A binder at this site had to bury a few hydrophobic side chains while satisfying the amides and charged groups around them, all on a mostly helical surface. The target was a DUF1330 domain-containing protein from Pseudomonadota, and the binder was an antibody Fv. All structures and binding effects here were computed rather than measured.

Target: MEKQTFMVVEATPNPENMEDLKTYGSQSYAILEKHGGVRVANYNVESVLGSGLDSGEKPALIGVFSFPSPEAIQNLLFNDPDYQKLVPFRDKGFKSIRFFVCSE

Starting Fv: VH: EVQLQQSGPVLVKPGASVKISCKASGYNITYQPMHWVRQSNGKSLEWIGRIIAGYGLISYKHNFKDKASLTVDKSSSTAYMELHSLTSEDSAVYYCARGLLGYWGQGTTLTVSS VL: QAVVTQESALTTSPGETVTLTCRSSTGAVGKKYFANWVQEKPDHLFTGLIAGTNYRIPGVPARFSGSLIGDKAALTITGAQTEDEAIYFCALQGASNVVFGGGTKLTVL

Predicted starting complex, target first:
């Protein structure tokens, strides 16, 4: 019984840095694919409903990617120089971005 | 310019604990891995563990799980390694190293002597 | 537990090309691990040279390059210089762990 791993991405673009966002977006997916990542879904967030969550930035985007393992996600995010070169563009292009390591 | 400045040499007795610091400058310490490594008697390097403080991720080599505790003080840009229950076998030079192991601290000599 | 094996010592001459290798007991390098190369010079001076198997760290001279040769990681110094005399460690970086080799002492005569 093997659990499927997902990376759920919660992000808010920075409209003042759209070039950085485009640079990150145009190059990051190929690197995710190198680590076995596959895009499952992308959503635009219309609204956030609920309680206890009022102090942070509201996400504008939800991305869902399948990965072979949690280890593949860590290798992508922390150990791959190709991805590390994109981190400055990511950090300028988004006001916030969070990576949730999930299982079914 | 990335720099990692470690605390000075330490001489302690067996059974003691020690806390070694690694002050980072030239980058944001919070979201980059910080590795800790030791070199005993000028021999091979031994990886101790890694912390990514902003993500709450800490990993240790198995034999260091009860020996070392890794933390980061984000406000001072300083990583810490606390070593517990020291024995003479823990005498070594201890290093911090950033993420991809490109940048290293100058080392902290720990001597455990009865 | 992974064991990382390197040549214990190599000798070269200024201007020569020399290749250091790094092998893992648990599998081919580049499948589960990135290979990183670190140089130790006298007085415990450690400097990273290569990360991600083939990425040269900024500021590292172009004569240093990283690659895969068969099931091994390789550090190649093209046109060795006398200041390259040092100990070179291979570090195999997995998702949440690192395993160092024993180091290769390079002598440049």
């Amino acid at each position: 019984m093997e659990k499927q791993t997902f990376m759920v991405v919660e992000a808010t673009p920075n409209p003042e840095n759209m070039e950085d966002l485009k640079t990150y977006g145009s190059q990051s997916y190929a690197i995710l694919e190198k680590h076995g990542g596959v895009r499952v879904a992308n959503y635009n967030v219309e609204s956030v409903l609920g309680s206890g969550l009022d102090s942070g930035e509201k996400p504008a985007l939800i991305g869902v990617f399948s990965f072979p393992s949690p280890e593949a996600i860590q290798n992508l995010l922390f150990n791959d120089p190709d991805y590390q070169k994109l981190v400055p563009f990511r950090d300028k292009g988004f006001k916030s971005i969070r990576f949730f390591v999930c299982s079914e | 310019e990335v720099q990692l400045q470690q605390s000075g040499p330490v001489l302690v007795k067996p059974g003691a604990s020690v806390k070694i610091s690694c002050k980072a400058s030239g980058y944001n310490i919070t979201y980059q891995p910080m590795h800790w490594v030791r070199q005993s008697n000028g021999k091979s390097l031994e990886w101790i563990g890694r912390i990514i403080a902003g993500y709450g991720l800490i990993s240790y080599k198995h034999n260091f799980k009860d020996k070392a505790s890794l933390t980061v003080d984000k406000s001072s840009s300083t990583a810490y390694m606390e070593l517990h229950s020291l024995t003479s076998e823990d005498s070594a030079v201890y290093y911090c190293a950033r993420g991809l192991l490109g940048y290293w601290g100058q080392g902290t000599t720990l001597t455990v002597s009865s | 537990q992974a064991v990382v094996t390197q040549e214990s010592a190599l000798t070269t001459s200024p201007g020569e090309t020399v290749t250091l290798t790094c092998r893992s007991s648990t599998g081919a390098v580049g499948k589960k691990y990135f290979a990183n190369w670190v140089q130790e010079k006298p007085d415990h001076l450690f400097t990273g040279l290569i990360a991600g198997t083939n990425y040269r760290i900024p500021g590292v001279p172009a004569r240093f390059s990283g690659s895969l040769i068969g099931d091994k990681a390789a550090l190649t110094i093209t046109g060795a210089q006398t200041e390259d005399e040092a100990i070179y460690f291979c570090a195999l970086q997995g998702a949440s762990n690192v395993v160092f080799g024993g180091g290769t002492k390079l002598t440049v005569l």

Numbering is sequential along each chain, and the Fv's residues carry heavy-chain or light-chain labels.

The first mutant combined heavy-chain I52→F with light-chain F34→L and G94→L. The isoleucine had rested on target F78, the phenylalanine had covered target H35, N79 and D80, and the glycine backbone had hydrogen-bonded to N79. With these replacements, the Fv was predicted to bind far less tightly. No reliable pose emerged to show why, and the starting Fv remained the working design.

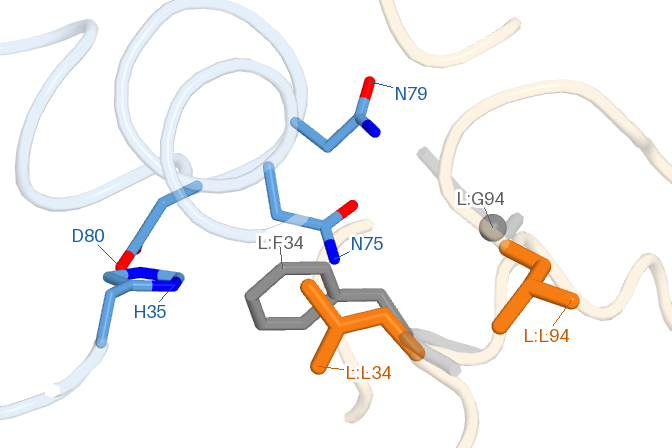
Light-chain F34→L and G94→L overlaid on the earlier pose near target H35, N75, N79 and D80, with old side chains gray, new ones orange and target residues blue. Each close-up shows one of several predicted models, with close polar atoms joined by dashes; some don't hold up in repeat predictions, and the text doesn't count them.

Heavy-chain Y55→F and L100→I altered a tyrosine against target F78 and a leucine against target N79 and P81. The modelled hold was about unchanged, and neither was adopted. Both new residues kept the same partners, suggesting that the hydroxyl and the exact branching mattered little here.

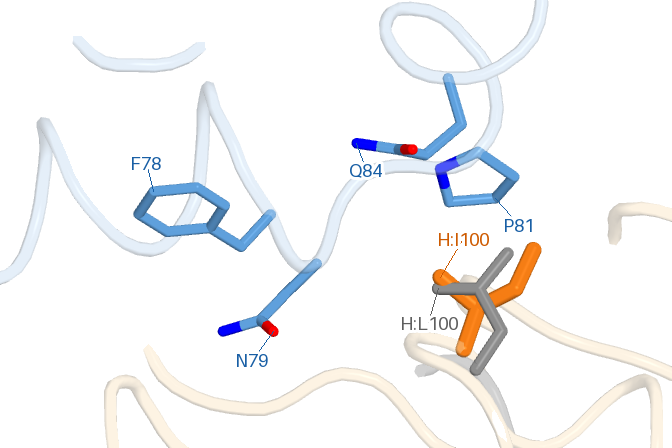
Heavy-chain L100→I beside target F78, N79, P81 and Q84.

Heavy-chain P33→F and I52→S changed two neighbors of target F78, while light-chain F34→H changed the ring over target H35, N79 and D80. Following these replacements, the computed complex was far less stable. Its geometry was too uncertain to blame any one change.

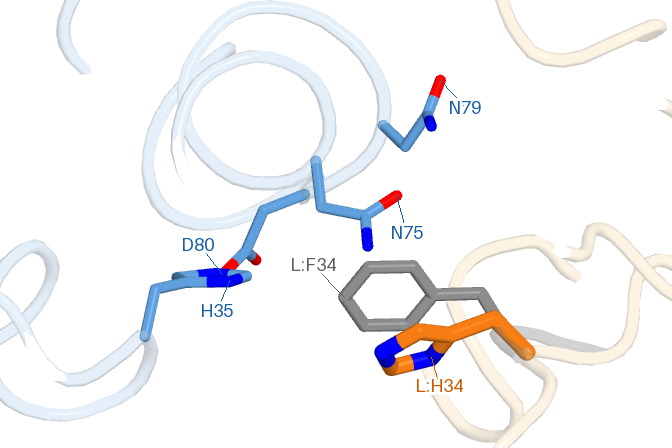
Light-chain F34→H overlaid on the earlier pose near target H35, N75, N79 and D80.

Heavy-chain I52→V and Y55→F, both at contacts with target F78, came with light-chain S96→T, where serine had grazed target Q74. This mutant was predicted to bind more tightly and became the working design. Valine stayed on F78, phenylalanine reached both F78 and target F99, and threonine settled against Q74. The added packing may have outweighed a lost backbone hydrogen bond from light-chain A95 to target N75, though the credit could not be divided.

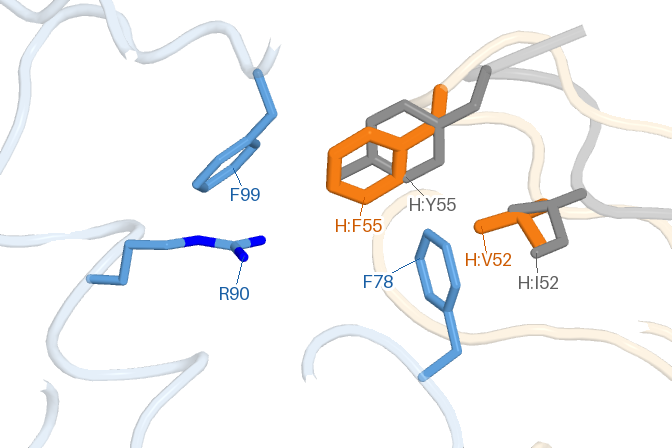
Heavy-chain Y55→F and I52→V beside target F78, R90 and F99.

Next came heavy-chain Y31→R and F55→L with light-chain F34→L. The tyrosine had brushed target R90, the heavy-chain phenylalanine had spanned target F78 and F99, and the light-chain one had covered target H35, N75, N79 and D80. The predicted hold loosened sharply. Arginine formed a salt bridge with target D91, but the leucines kept only F78 and N79, respectively. Losing two broad rings probably cost more than the charge pair repaid.

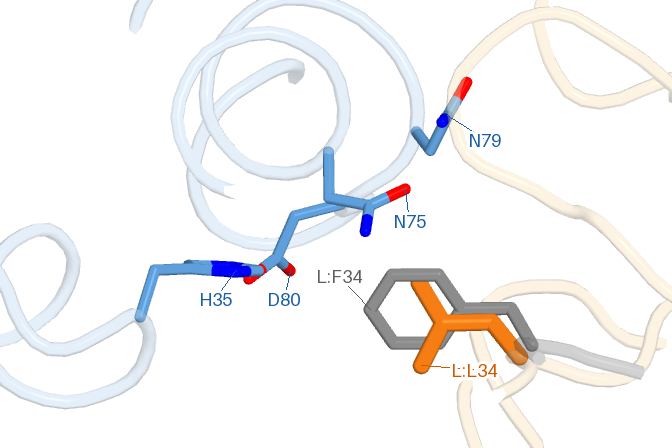
Light-chain F34→L beside target H35, N75, N79 and D80.

Heavy-chain Q32→Y replaced a glutamine that by then only skimmed target Q84. Following this single change, the modelled complex was more stable, and the tyrosine was carried forward. It lay against target Q84 and V87, and heavy-chain Y31 also gained contact with V87. The ring likely covered this helical patch better than a flexible amide could.

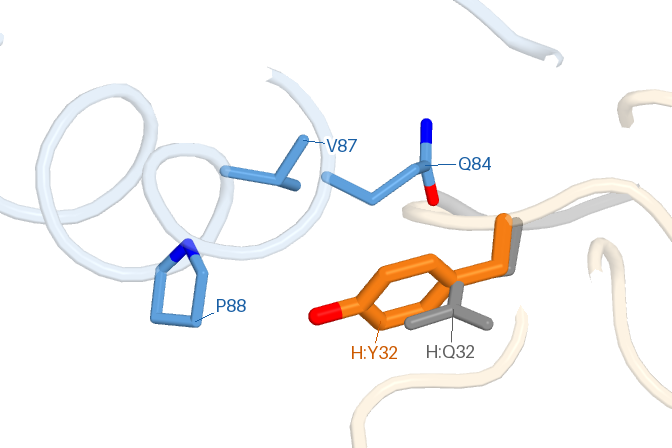
Heavy-chain Q32→Y beside target Q84, V87 and P88.

Heavy-chain Y32→W and V52→P changed that tyrosine on target Q84 and V87 and the valine on target F78. With this pair, binding was expected to be much weaker. No dependable pose was found. The indole may have been too bulky, or proline may have distorted its loop.

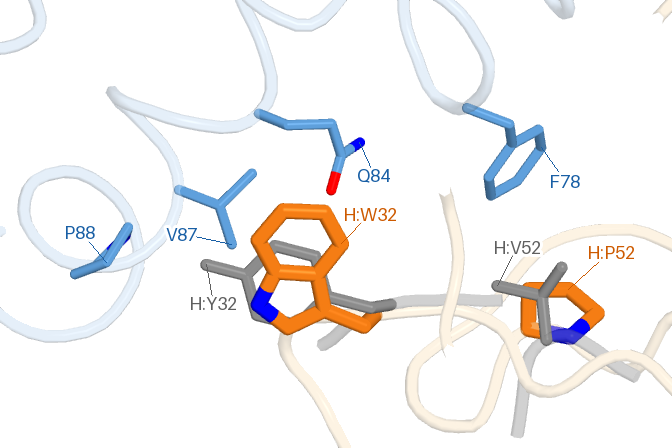
Heavy-chain Y32→W and V52→P beside target F78, Q84, V87 and P88.

Heavy-chain F55→S exchanged the ring spanning target F78 and F99 for a small polar group. The computed hold loosened greatly, leaving no well-defined pose. Because serine was the only change, the result pointed to that aromatic packing as a major support.

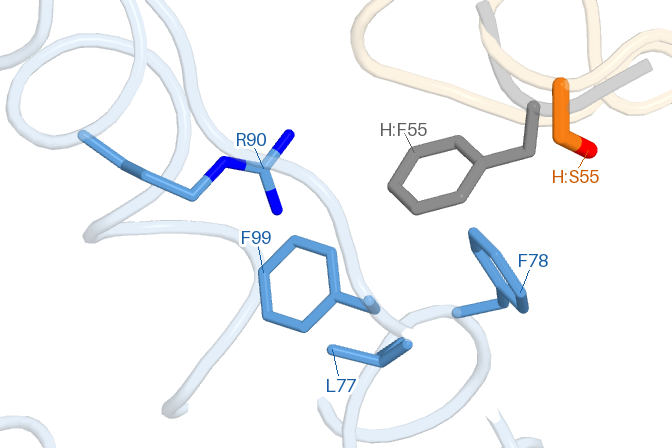
Heavy-chain F55→S overlaid on the earlier pose near target L77, F78, R90 and F99.

Heavy-chain Y31→R and L100→F replaced a tyrosine on target V87 and D91 and a leucine on target N79, P81 and Q84. The predicted complex was less stable. Arginine kept both partners and formed a salt bridge with D91, but sat close to the positive target R90, while phenylalanine lost N79. Repulsion, poorer fit or both could have been responsible.

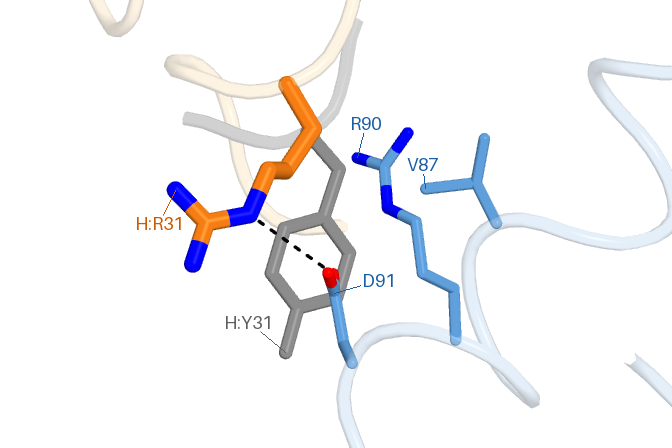
Heavy-chain Y31→R beside target V87, R90 and D91.

Heavy-chain Y31→L, Y32→S and L100→A shrank three residues that together had covered target N79, P81, Q84, V87 and D91. The Fv was modelled as binding far less tightly. Leucine retained V87 and D91, but serine offered just a hydrogen bond to Q84, and alanine scarcely reached N79. Light-chain A51 picked up target P81, while light-chain Y55 lost target K85. Reduced packing at the serine and alanine was the likeliest cause.

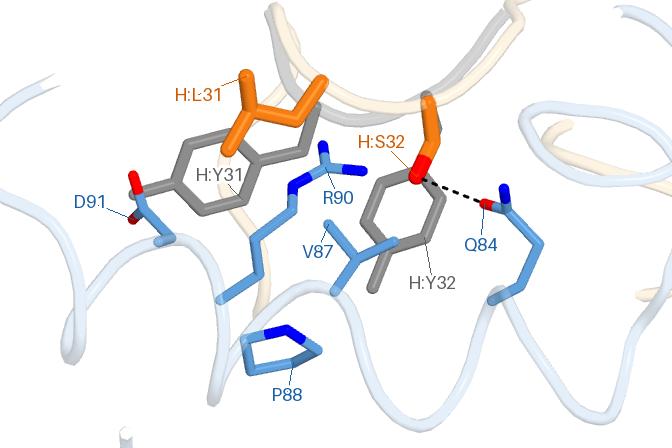
Heavy-chain Y31→L and Y32→S beside target Q84, V87, P88, R90 and D91.

Heavy-chain Y32→R and F55→I replaced one ring on target Q84 and V87 and another on target F78 and F99. With both changes, the predicted hold loosened markedly. The new contacts could not be placed, but plausibly neither side chain could substitute for a flat aromatic face.

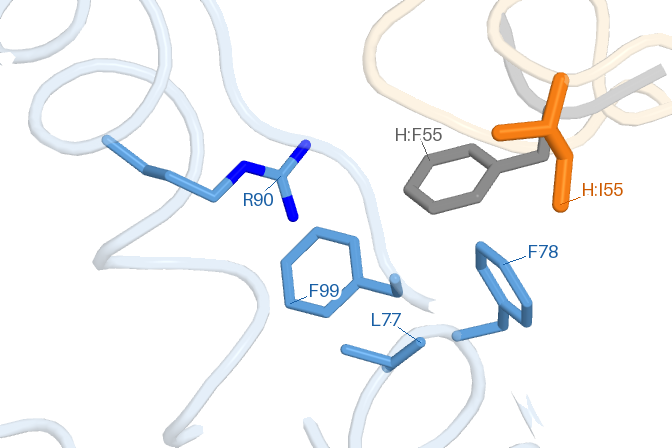
Heavy-chain F55→I overlaid on the earlier pose near target L77, F78, R90 and F99.

Heavy-chain F55→Y and light-chain T96→S restored two starting residues, where phenylalanine had met target F78 and F99 and threonine had met target Q74. The computed complex was far less stable, with no trustworthy pose. The contacts did not explain so large a drop, since the starting Fv had accommodated both residues. Their effect may have depended on the other replacements made since.

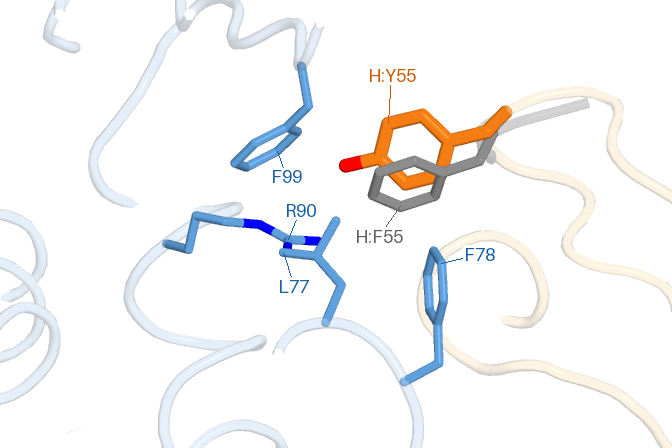
Heavy-chain F55→Y overlaid on the earlier pose near target L77, F78, R90 and F99.

Heavy-chain Y31→S replaced the ring on target V87 and D91, alongside light-chain N97→S at a position without steady target contact. The Fv was predicted to bind more tightly, and both serines entered the working design. Heavy-chain S31 hydrogen-bonded to D91, while light-chain S97 still had no regular partner. A small neutral donor may have suited D91 without repelling target R90, although neither replacement was tested alone.

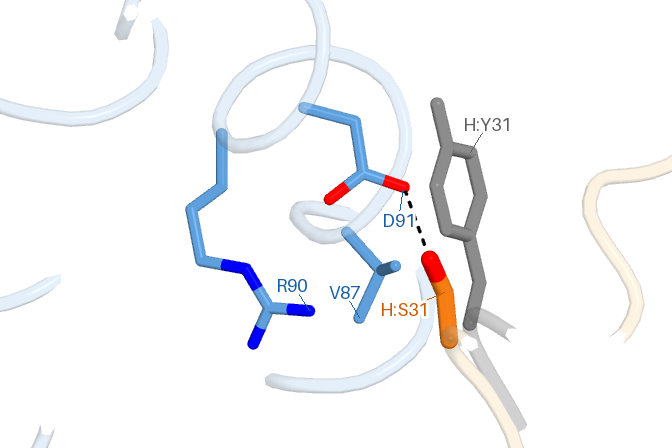
Heavy-chain Y31→S beside target V87, R90 and D91.

Heavy-chain L100→V shortened the side chain on target N79, P81 and Q84. The modelled hold was essentially unchanged, and leucine stayed. Valine kept N79 and P81 but lost Q84, while light-chain A51 gained P81, perhaps compensating.

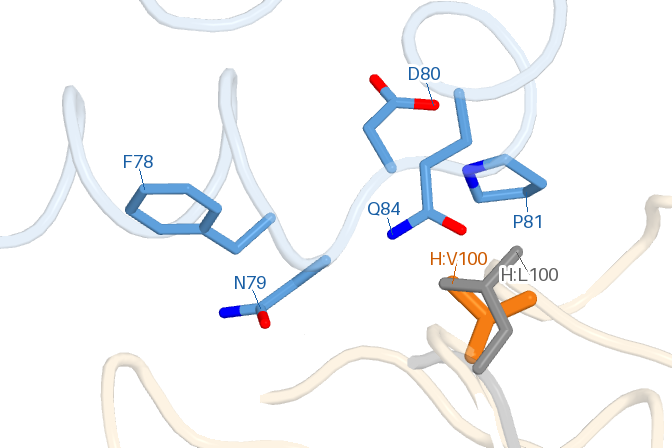
Heavy-chain L100→V beside target F78, N79, D80, P81 and Q84.

Heavy-chain V52→F and L100→I changed the valine on target F78 and the leucine on target N79, P81 and Q84. Following these replacements, the predicted complex was much less stable. Both residues kept their partners, and some packing appeared elsewhere. However, light-chain Q93 lost its packing on target N79, light-chain A95 its backbone hydrogen bond to N79, and light-chain T96 its contact with target Q74. Since this isoleucine had been tolerated earlier, the bulky phenylalanine probably shifted the Fv at the light chain's expense.

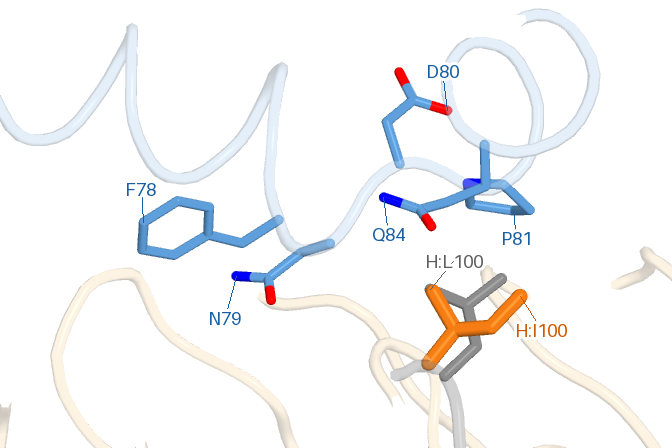
Heavy-chain L100→I beside target F78, N79, D80, P81 and Q84.

The best design carried heavy-chain Y31→S, Q32→Y, I52→V and Y55→F with light-chain S96→T and N97→S. It was predicted to bind far better than the starting Fv, through a confidently modelled interface.

Final Fv: VH: EVQLQQSGPVLVKPGASVKISCKASGYNITSYPMHWVRQSNGKSLEWIGRIVAGFGLISYKHNFKDKASLTVDKSSSTAYMELHSLTSEDSAVYYCARGLLGYWGQGTTLTVSS VL: QAVVTQESALTTSPGETVTLTCRSSTGAVGKKYFANWVQEKPDHLFTGLIAGTNYRIPGVPARFSGSLIGDKAALTITGAQTEDEAIYFCALQGATSVVFGGGTKLTVL

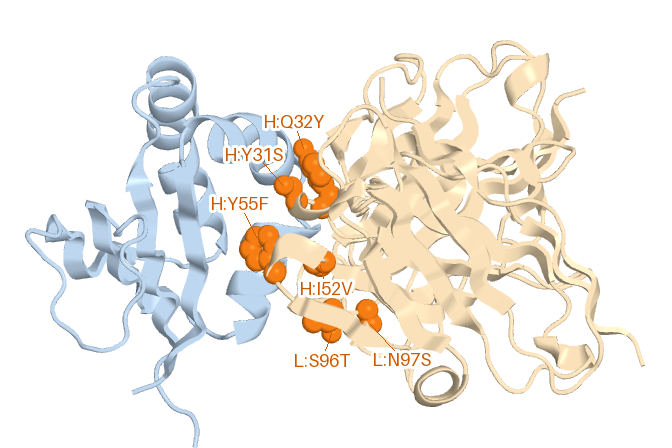
The whole final complex, with the target pale blue, the binder pale orange and side chains that differ from the start as orange spheres.

Overall, the predictions favored a hydrophobic cluster around target F78, built from heavy-chain P33, V52, F55 and L57, with the valine staying compact and the phenylalanine reaching target F99. They also favored tyrosine at heavy-chain 32 over target Q84 and V87, a medium aliphatic residue at heavy-chain 100 against target N79 and P81, and probably a small neutral donor at heavy-chain 31 for target D91.

The best models kept the ring of light-chain F34 over target H35, N75 and N79, along with hydrogen bonds to N79 from light-chain Q93 and the backbones of light-chain G94 and A95. Heavy-chain R50 and light-chain T96 engaged target Q74.

The clearest thing to avoid in these predictions was losing the ring at heavy-chain 55. Phenylalanine at heavy-chain 52, arginine at heavy-chain 31, and replacements of heavy-chain Y32 or light-chain F34 also fared poorly, though always in the company of other changes.